Shaping a nanobody against a Sphingobium DUF6894 protein

The starting design is a nanobody of 124 residues: EVQLLESGGGEVQPGGSLRLSCAASGFTIGSNNMSWYRQAPGKQREWVSTILYDGTTKYAESVKGRFTISRDNAKNTLYLQMSSLRAEDTAVYYCAKRPKLEDVLKLGLPPYYWGQGTLVTVKP

Its target is a DUF6894 domain-containing protein from Sphingobium: MMMPKFRFQIDDGVENDDAWLDLPDLDAARMEAARFMGDMVRDSAVSLWQAGVLQLTAMDENGLYLFEITVMSMDAPALSKTRRS

A model of the two together, with the target as the first chain:
């Protein structure tokens, strides 16, 4: 039995990439996407703070949009008076 | 296996220039997005510049106009030309590559490959 295919696309504000995965169902796709996003944030928190956003989009093999996970970072207004770069 | 080896760091006066190199092995630089990051003492690692596989370049605002990212595909080497250096540019500079997303997910690779870094010191 062939498993469904999912396309994950990730964008960190600087570069993007995508992958095709064979996963048993939508719940499996959600869990895999969440695990990956956790790993991304853990490995490179600095990229999140420089870009302000990290986004994963999931589609089925026909291009149907299924879900997205977005992690956003933002300083409070009191902190934004100085440049952080 | 993927390896990244930075070189070219050193001490320089304010306003000076340095060229950093990153020799890559285990993959083709010209087919991948490549980045430079830096980490100053006591600070978080920060993104500096990226060259996309198609040659498009991107820069952090703090270095735009002073730093130039480039590559030599024949030598499989990434470069960062730094000019008009300032004290705040003092940091360890890292060459970085994200593995293809498919490989991270299917093979359990880390989200990033990092070199060991090269120290740039801009004297006060």
């Amino acid at each position: 039995m062939m498993m469904p295919k999912f396309r994950f696309q990730i964008d960190d504000g600087v570069e993007n990439d995508d992958a095709w995965l064979d996963l048993p169902d939508l719940d499996a796709a959600r869990m895999e996407a969440a695990r990956f996003m956790g790993d991304m944030v853990r490995d490179s928190a600095v990229s999140l703070w420089q870009a302000g956003v990290l986004q994963l989009t999931a589609m089925d093999e026909n291009g149907l949009y299924l879900f997205e996970i977005t992690v956003m970072s933002m300083d409070a207004p009191a902190l934004s008076k100085t440049r952080r770069s | 296996e993927v390896q990244l080896l930075e070189s070219g760091g050193g001490e320089v006066q304010p306003g000076g220039s340095l060229r950093l190199s990153c020799a890559a092995s285990g993959f083709t630089i010209g087919s991948n997005n490549m980045s430079w990051y830096r980490q100053a003492p006591g600070k978080q690692r920060e993104w500096v510049s990226t060259i996309l596989y198609d040659g498009t370049t991107k820069y952090a605002e703090s270095v735009k106009g002073r730093f130039t990212i480039s590559r030599d595909n024949a030598k499989n080497t990434l470069y960062l030309q730094m000019s008009s250096l300032r004290a705040e540019d003092t940091a360890v500079y890292y060459c970085a590559k994200r593995p293809k997303l498919e490989d991270v997910l299917k093979l359990g690779l880390p989200p990033y490959y990092w070199g060991q870094g090269t120290l740039v010191t801009v004297k006060p």

All structures and binding effects here are computed estimates, untested by experiment. Numbering runs sequentially along each chain and follows no antibody scheme.

The nanobody lays its third binding loop, CDR3, across the target's strands and helices. Binder L101, V104 and L105 gather around target F36, while binder P111 and Y112 rest near target D43. The other binding loops and part of the framework meet a target loop carrying D12, V14 and E15, where binder R98 forms salt bridges. Each design below makes one change to the current lead, the best nanobody so far.

Does T50->F compromise binding? Prediction: Yes, binding is compromised. Binder T50, in CDR2, rests against target V14. With phenylalanine there, the nanobody cannot be placed reliably, so its new contacts are unknown. The ring may be too large for the space beside the valine. The starting design remains the current lead.

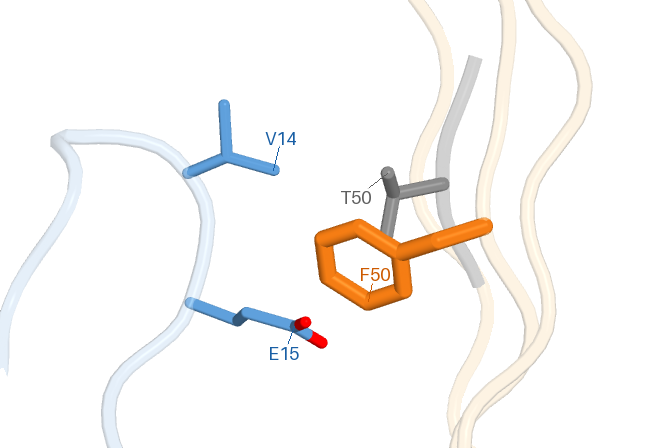
T50->F beside target V14 and E15, with the old side chain gray, the new one orange and target residues blue. Each close-up shows one of several predicted models, with close polar atoms joined by dashes; a bond that most other predictions lack is treated as absent in the text.

Is binding to the target worse or better with E102->Y? Prediction: Worse. Binder E102, in CDR3, touches A19 on a target strand, and the tyrosine design yields no dependable model of the complex. A flexible, charged side chain may suit this spot better than a ring, though the alanine contact alone does not explain why. Glutamate stays.

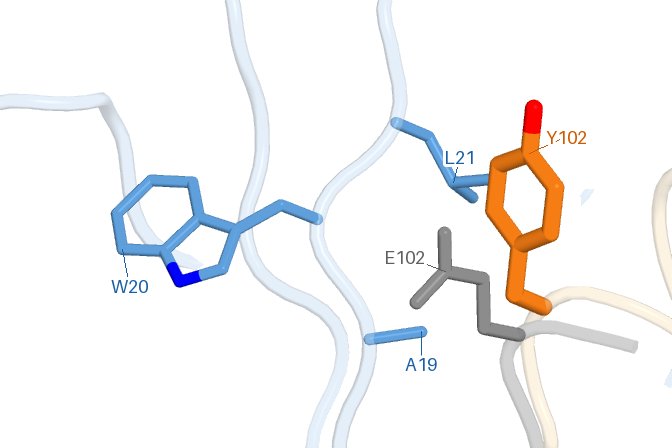
E102->Y with target A19, W20 and L21.

How does P111->I change binding? Prediction: It boosts binding. Proline at this CDR3 position lies against D39, M40 and D43 on a target helix, and isoleucine meets the same residues. The contacts therefore leave the gain unexplained. Isoleucine may fit the methionine more snugly, or removing proline may relax the loop. This design becomes the current lead.

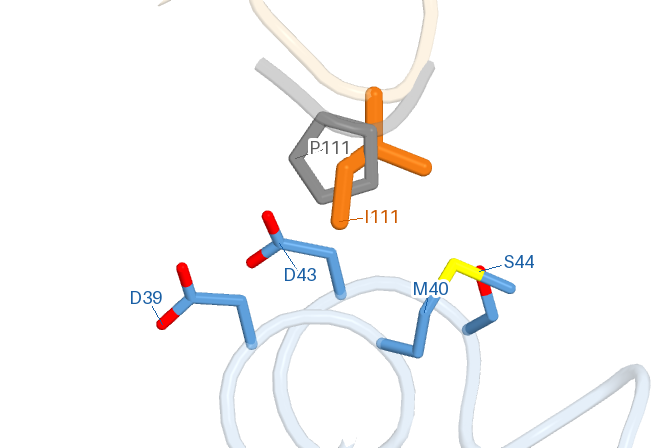
P111->I with target D39, M40, D43 and S44.

Does binding drop in the L105->V design? Prediction: Yes, it drops. In the current lead, L105 of CDR3 reaches the hydrophobic target residues L21 and F36. With valine, the binding arrangement becomes uncertain. Valine is also hydrophobic but is shorter, which suggests that reach matters here. Leucine is retained.

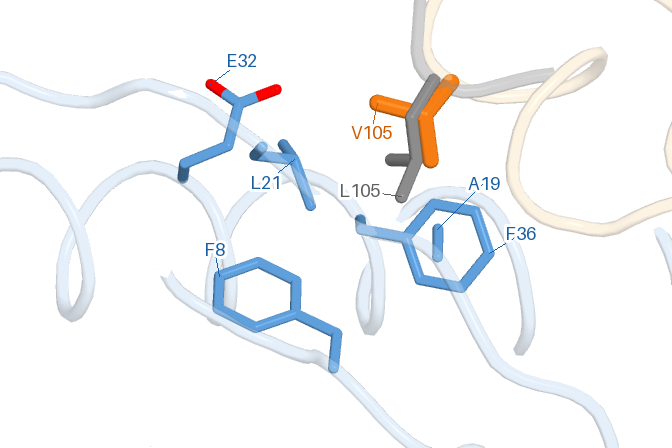
L105->V among target F8, A19, L21, E32 and F36.

Is binding compromised by S35->Y? Prediction: Yes, it weakens. Binder S35, in CDR1, only grazes target E15, so there is little direct contact to lose. Yet the tyrosine design finds no convincing position on the target, perhaps because a broad, rigid ring fits poorly beside this loop. The change is set aside.

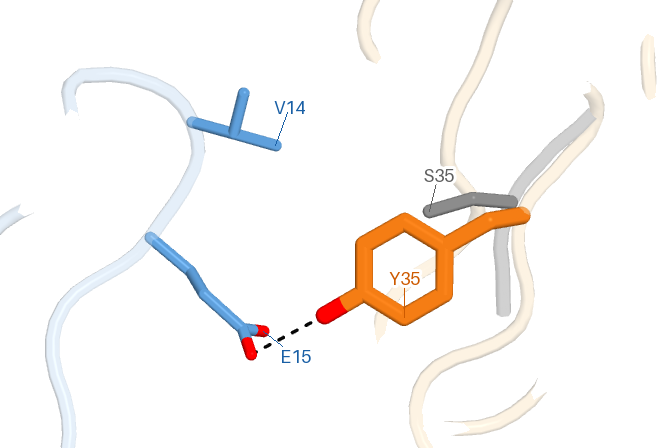
S35->Y near target V14 and E15.

With E102->F, is binding worse or better? Prediction: Far worse. The binder's glutamate still leans on target A19, whereas the phenylalanine design gives no trustworthy picture of the interface. Both aromatic replacements have now lost ground, so ring bulk, loss of the acidic group or both may be responsible. The current lead keeps E102.

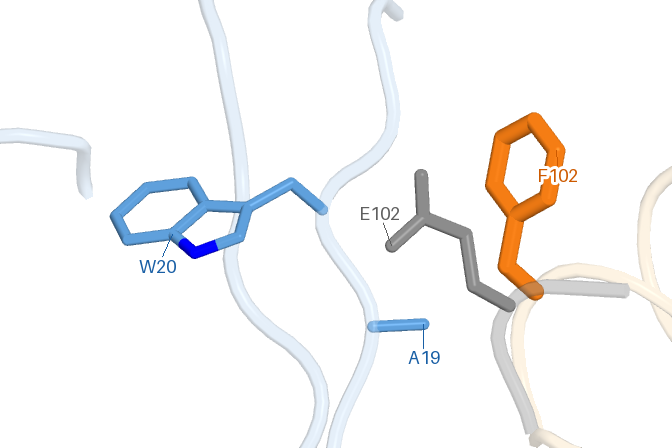
E102->F beside target A19 and W20.

What does L105->G do to binding? Prediction: It erodes binding severely. Glycine removes the side chain that covers target L21 and F36, and no reliable complex emerges. Shortening leucine to valine hurts and removing the side chain hurts more, as expected if this patch needs filling. Glycine may also loosen CDR3. Leucine stays in place.

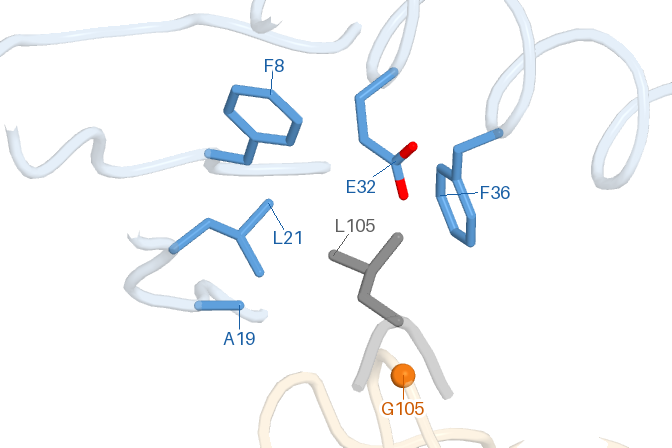
L105->G laid onto the earlier design's pose, with target F8, A19, L21, E32 and F36.

Does binding fall with N33->D? Prediction: Yes, it falls. Binder N33, in CDR1, touches target E15 and forms a hydrogen bond with it. Aspartate has nearly the same shape, but it lacks the amide donor and sets a negative charge next to the negative glutamate. Repulsion is the likely cost, and asparagine is kept.

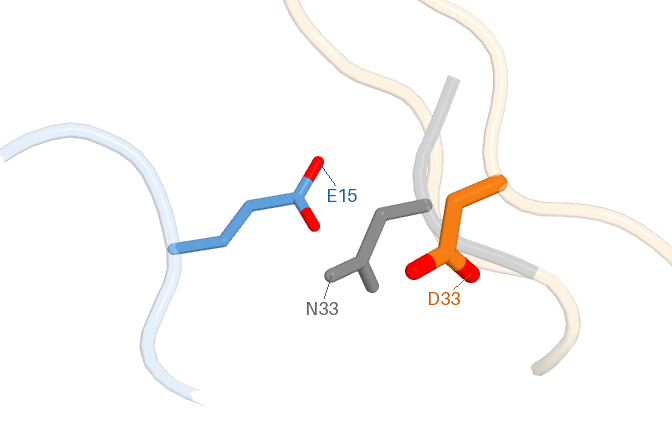
N33->D next to target E15.

Does L101->Y weaken binding? Prediction: It doesn't; it strengthens it. Binder L101, in CDR3, contacts target I10, D17, D18, A19 and F36. Tyrosine gives up D18 and A19 but reaches target M40 and hydrogen bonds to D12, while the backbone hydrogen bond to D17 persists. Nearby, binder E102 now touches target W20 and bonds to its backbone, and binder L105 meets target E32. The longer aromatic side chain seems to span strand and helix better. Y101 joins I111 in the current lead.

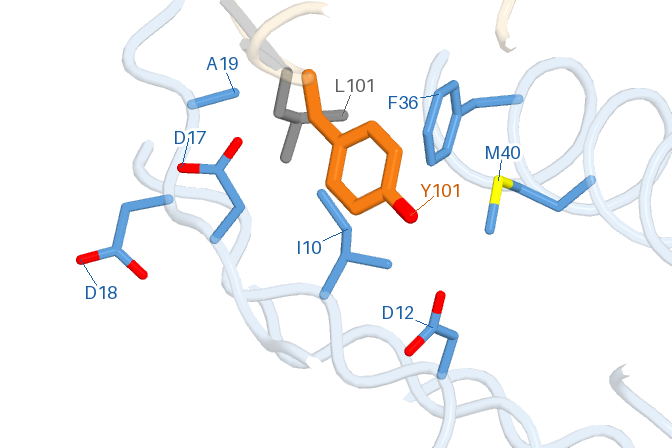
L101->Y among target I10, D12, D17, F36 and M40.

Is binding better or worse after I111->R? Prediction: Worse. Arginine trades isoleucine's packing against target D39, M40 and D43 for salt bridges to the aspartates. Elsewhere, binder Q44 gains contact with target V46 and binder Y101 with target A19 and E32, but binder T50 and K58 let go of target V14. The new charge pairs apparently cannot repay the losses at M40 and V14. Isoleucine remains.

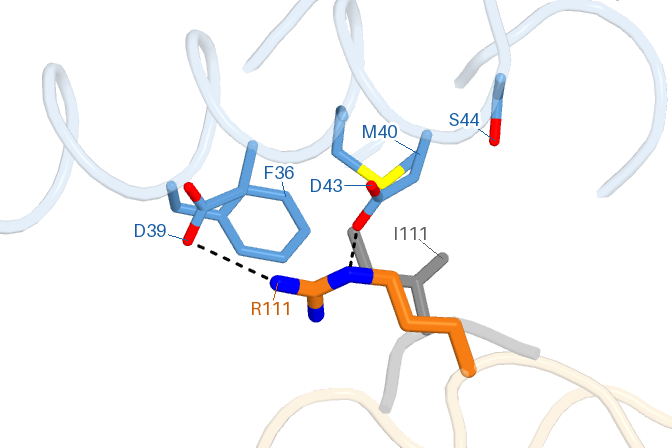
I111->R with target F36, D39, M40, D43 and S44.

How does S35->R affect binding? Prediction: It improves binding. Where serine hardly reaches target E15, arginine forms salt bridges with D12 and E15 and lies against V14. Binder Y37 also picks up target V46, although binder Y101 loses its hydrogen bond to D12. Unlike tyrosine at position 35, arginine is flexible and positively charged, which probably suits this acidic loop. R35 is carried forward with Y101 and I111.

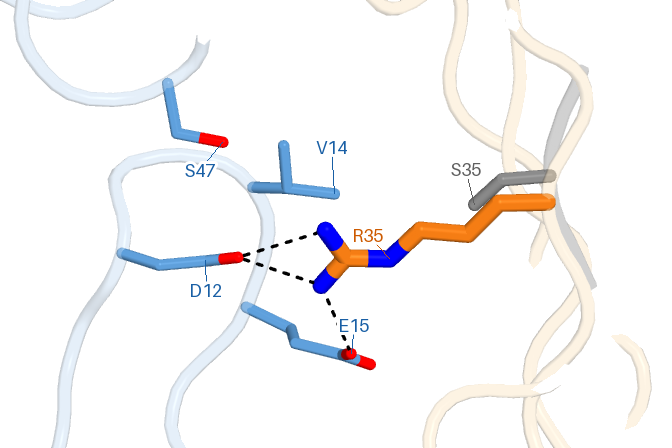
S35->R with target D12, V14, E15 and S47.

In the I111->Y design, does binding decline? Prediction: Yes, it declines. Tyrosine keeps target D39 and M40 but exchanges D43 for F36, which binder V104 no longer touches. Contact with target V46 also passes from binder Y37 to Q44. The ring may displace its neighbor and shift the fit. Taken with the arginine result, this suggests a preference for a medium-sized aliphatic side chain, and I111 is retained.

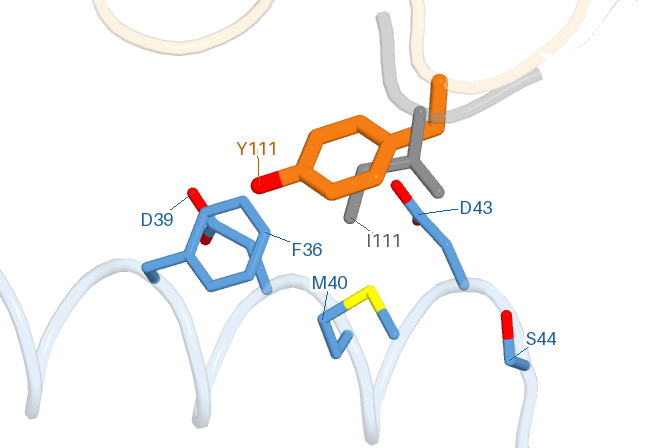
I111->Y beside target F36, D39, M40, D43 and S44.

Does T56->I impair binding? Prediction: No, binding is about the same. Neither threonine nor isoleucine at this CDR2 position makes lasting contact with the target, which probably explains why added hydrophobicity matters so little. The current lead keeps threonine.

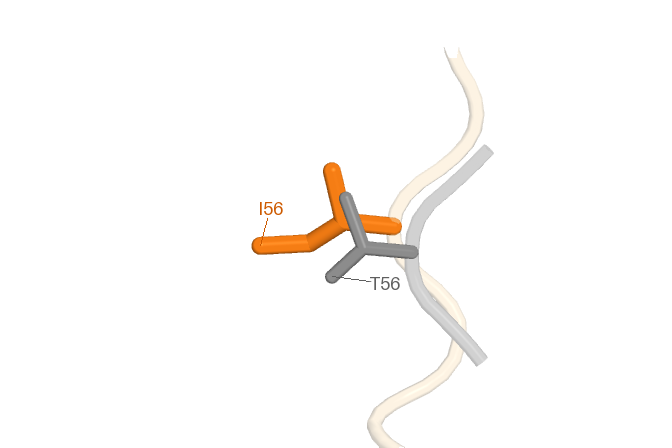
T56->I, with no target residue close enough to be drawn.

Does E102->I make binding worse or better? Prediction: Much worse. Binder E102 now contacts target A19 and W20 and hydrogen bonds to the W20 backbone. Isoleucine keeps only A19, and binder K106 loses its own bond to that backbone too. A nonpolar side chain cannot replace glutamate's hydrogen bond, and the loss may unsettle this stretch of CDR3. That bond is unlikely to be the whole explanation, since the aromatic replacements fare poorly even before it appears. Glutamate is kept.

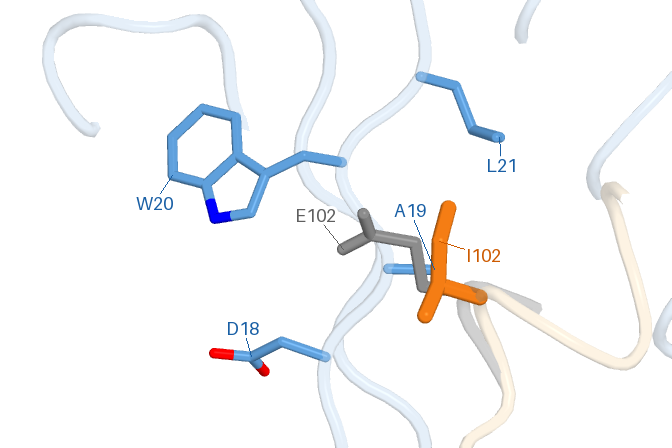
E102->I with target D18, A19, W20 and L21.

What effect does L105->F have on binding? Prediction: It leaves binding roughly as is. Phenylalanine preserves leucine's contacts with target L21 and F36, loses E32 and adds F8 and A19. Together with the valine and glycine designs, this suggests that the patch needs a sizable hydrophobic side chain and that leucine is already large enough. The change is not carried forward.

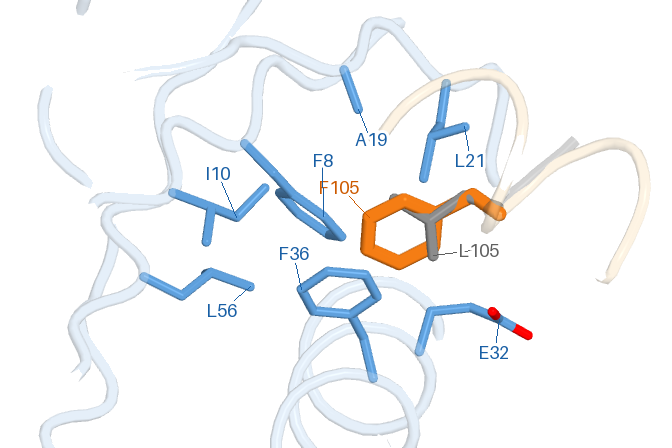
L105->F among target F8, A19, L21, E32 and F36.

Does binding drop with Y101->L? Prediction: Yes, it drops sharply. Restoring leucine recovers target D18 and A19 but gives up M40. The charge network also rearranges: binder R98 loses its salt bridges to target E15 and D17 and pairs with D12, while binder R35 settles against E15. Tyrosine no longer bonds to D12 in the current lead, so its value probably lies in reaching M40 and supporting the neighboring interactions. Y101 stays.

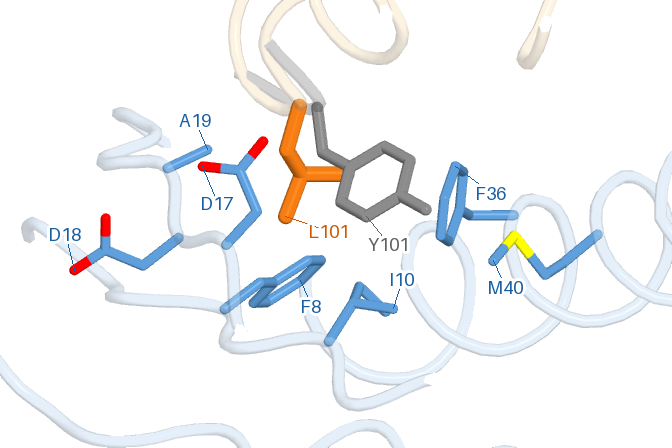
Y101->L among target I10, D17, D18, A19, F36 and M40.

The best design combines S35->R, L101->Y and P111->I. It is predicted to bind far better than the starting design, and its interface is modeled with confidence. Its sequence is: EVQLLESGGGEVQPGGSLRLSCAASGFTIGSNNMRWYRQAPGKQREWVSTILYDGTTKYAESVKGRFTISRDNAKNTLYLQMSSLRAEDTAVYYCAKRPKYEDVLKLGLPIYYWGQGTLVTVKP

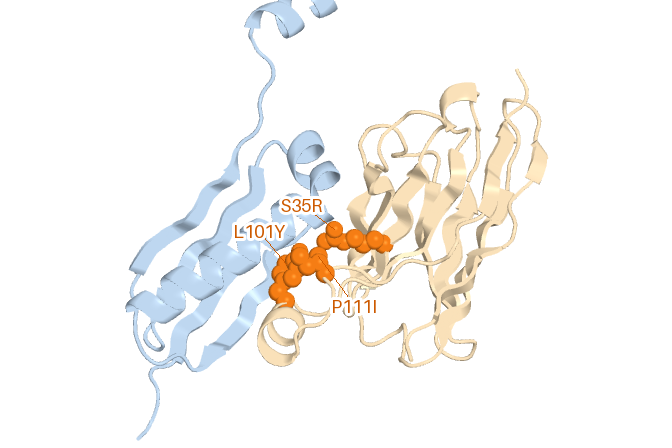
The whole final complex, with the target pale blue, the binder pale orange and side chains that differ from the start as orange spheres.

For this target, the predictions favor positive charges and hydrogen bond donors facing the acidic D12, E15 and D17. Binder R35 and R98 supply the salt bridges and N33 a neutral amide, while binder W47 and T50 rest against target V14. Across the hydrophobic surface of target I10, L21, F36 and M40, they favor tyrosine at binder position 101, leucine or phenylalanine at 105 and isoleucine at 111. Along the target strand, they favor keeping binder E102 and K106, which bond to the W20 backbone.

The changes to avoid, by these predictions, are an acid at binder position 33, aromatic rings at 35, 50 and 111, aromatic or nonpolar replacements at 102, and small side chains at 105. Charge needs careful placement: arginine is favored at 35, where it fills a nearly unused position, but disfavored at 111, where it replaces hydrophobic packing.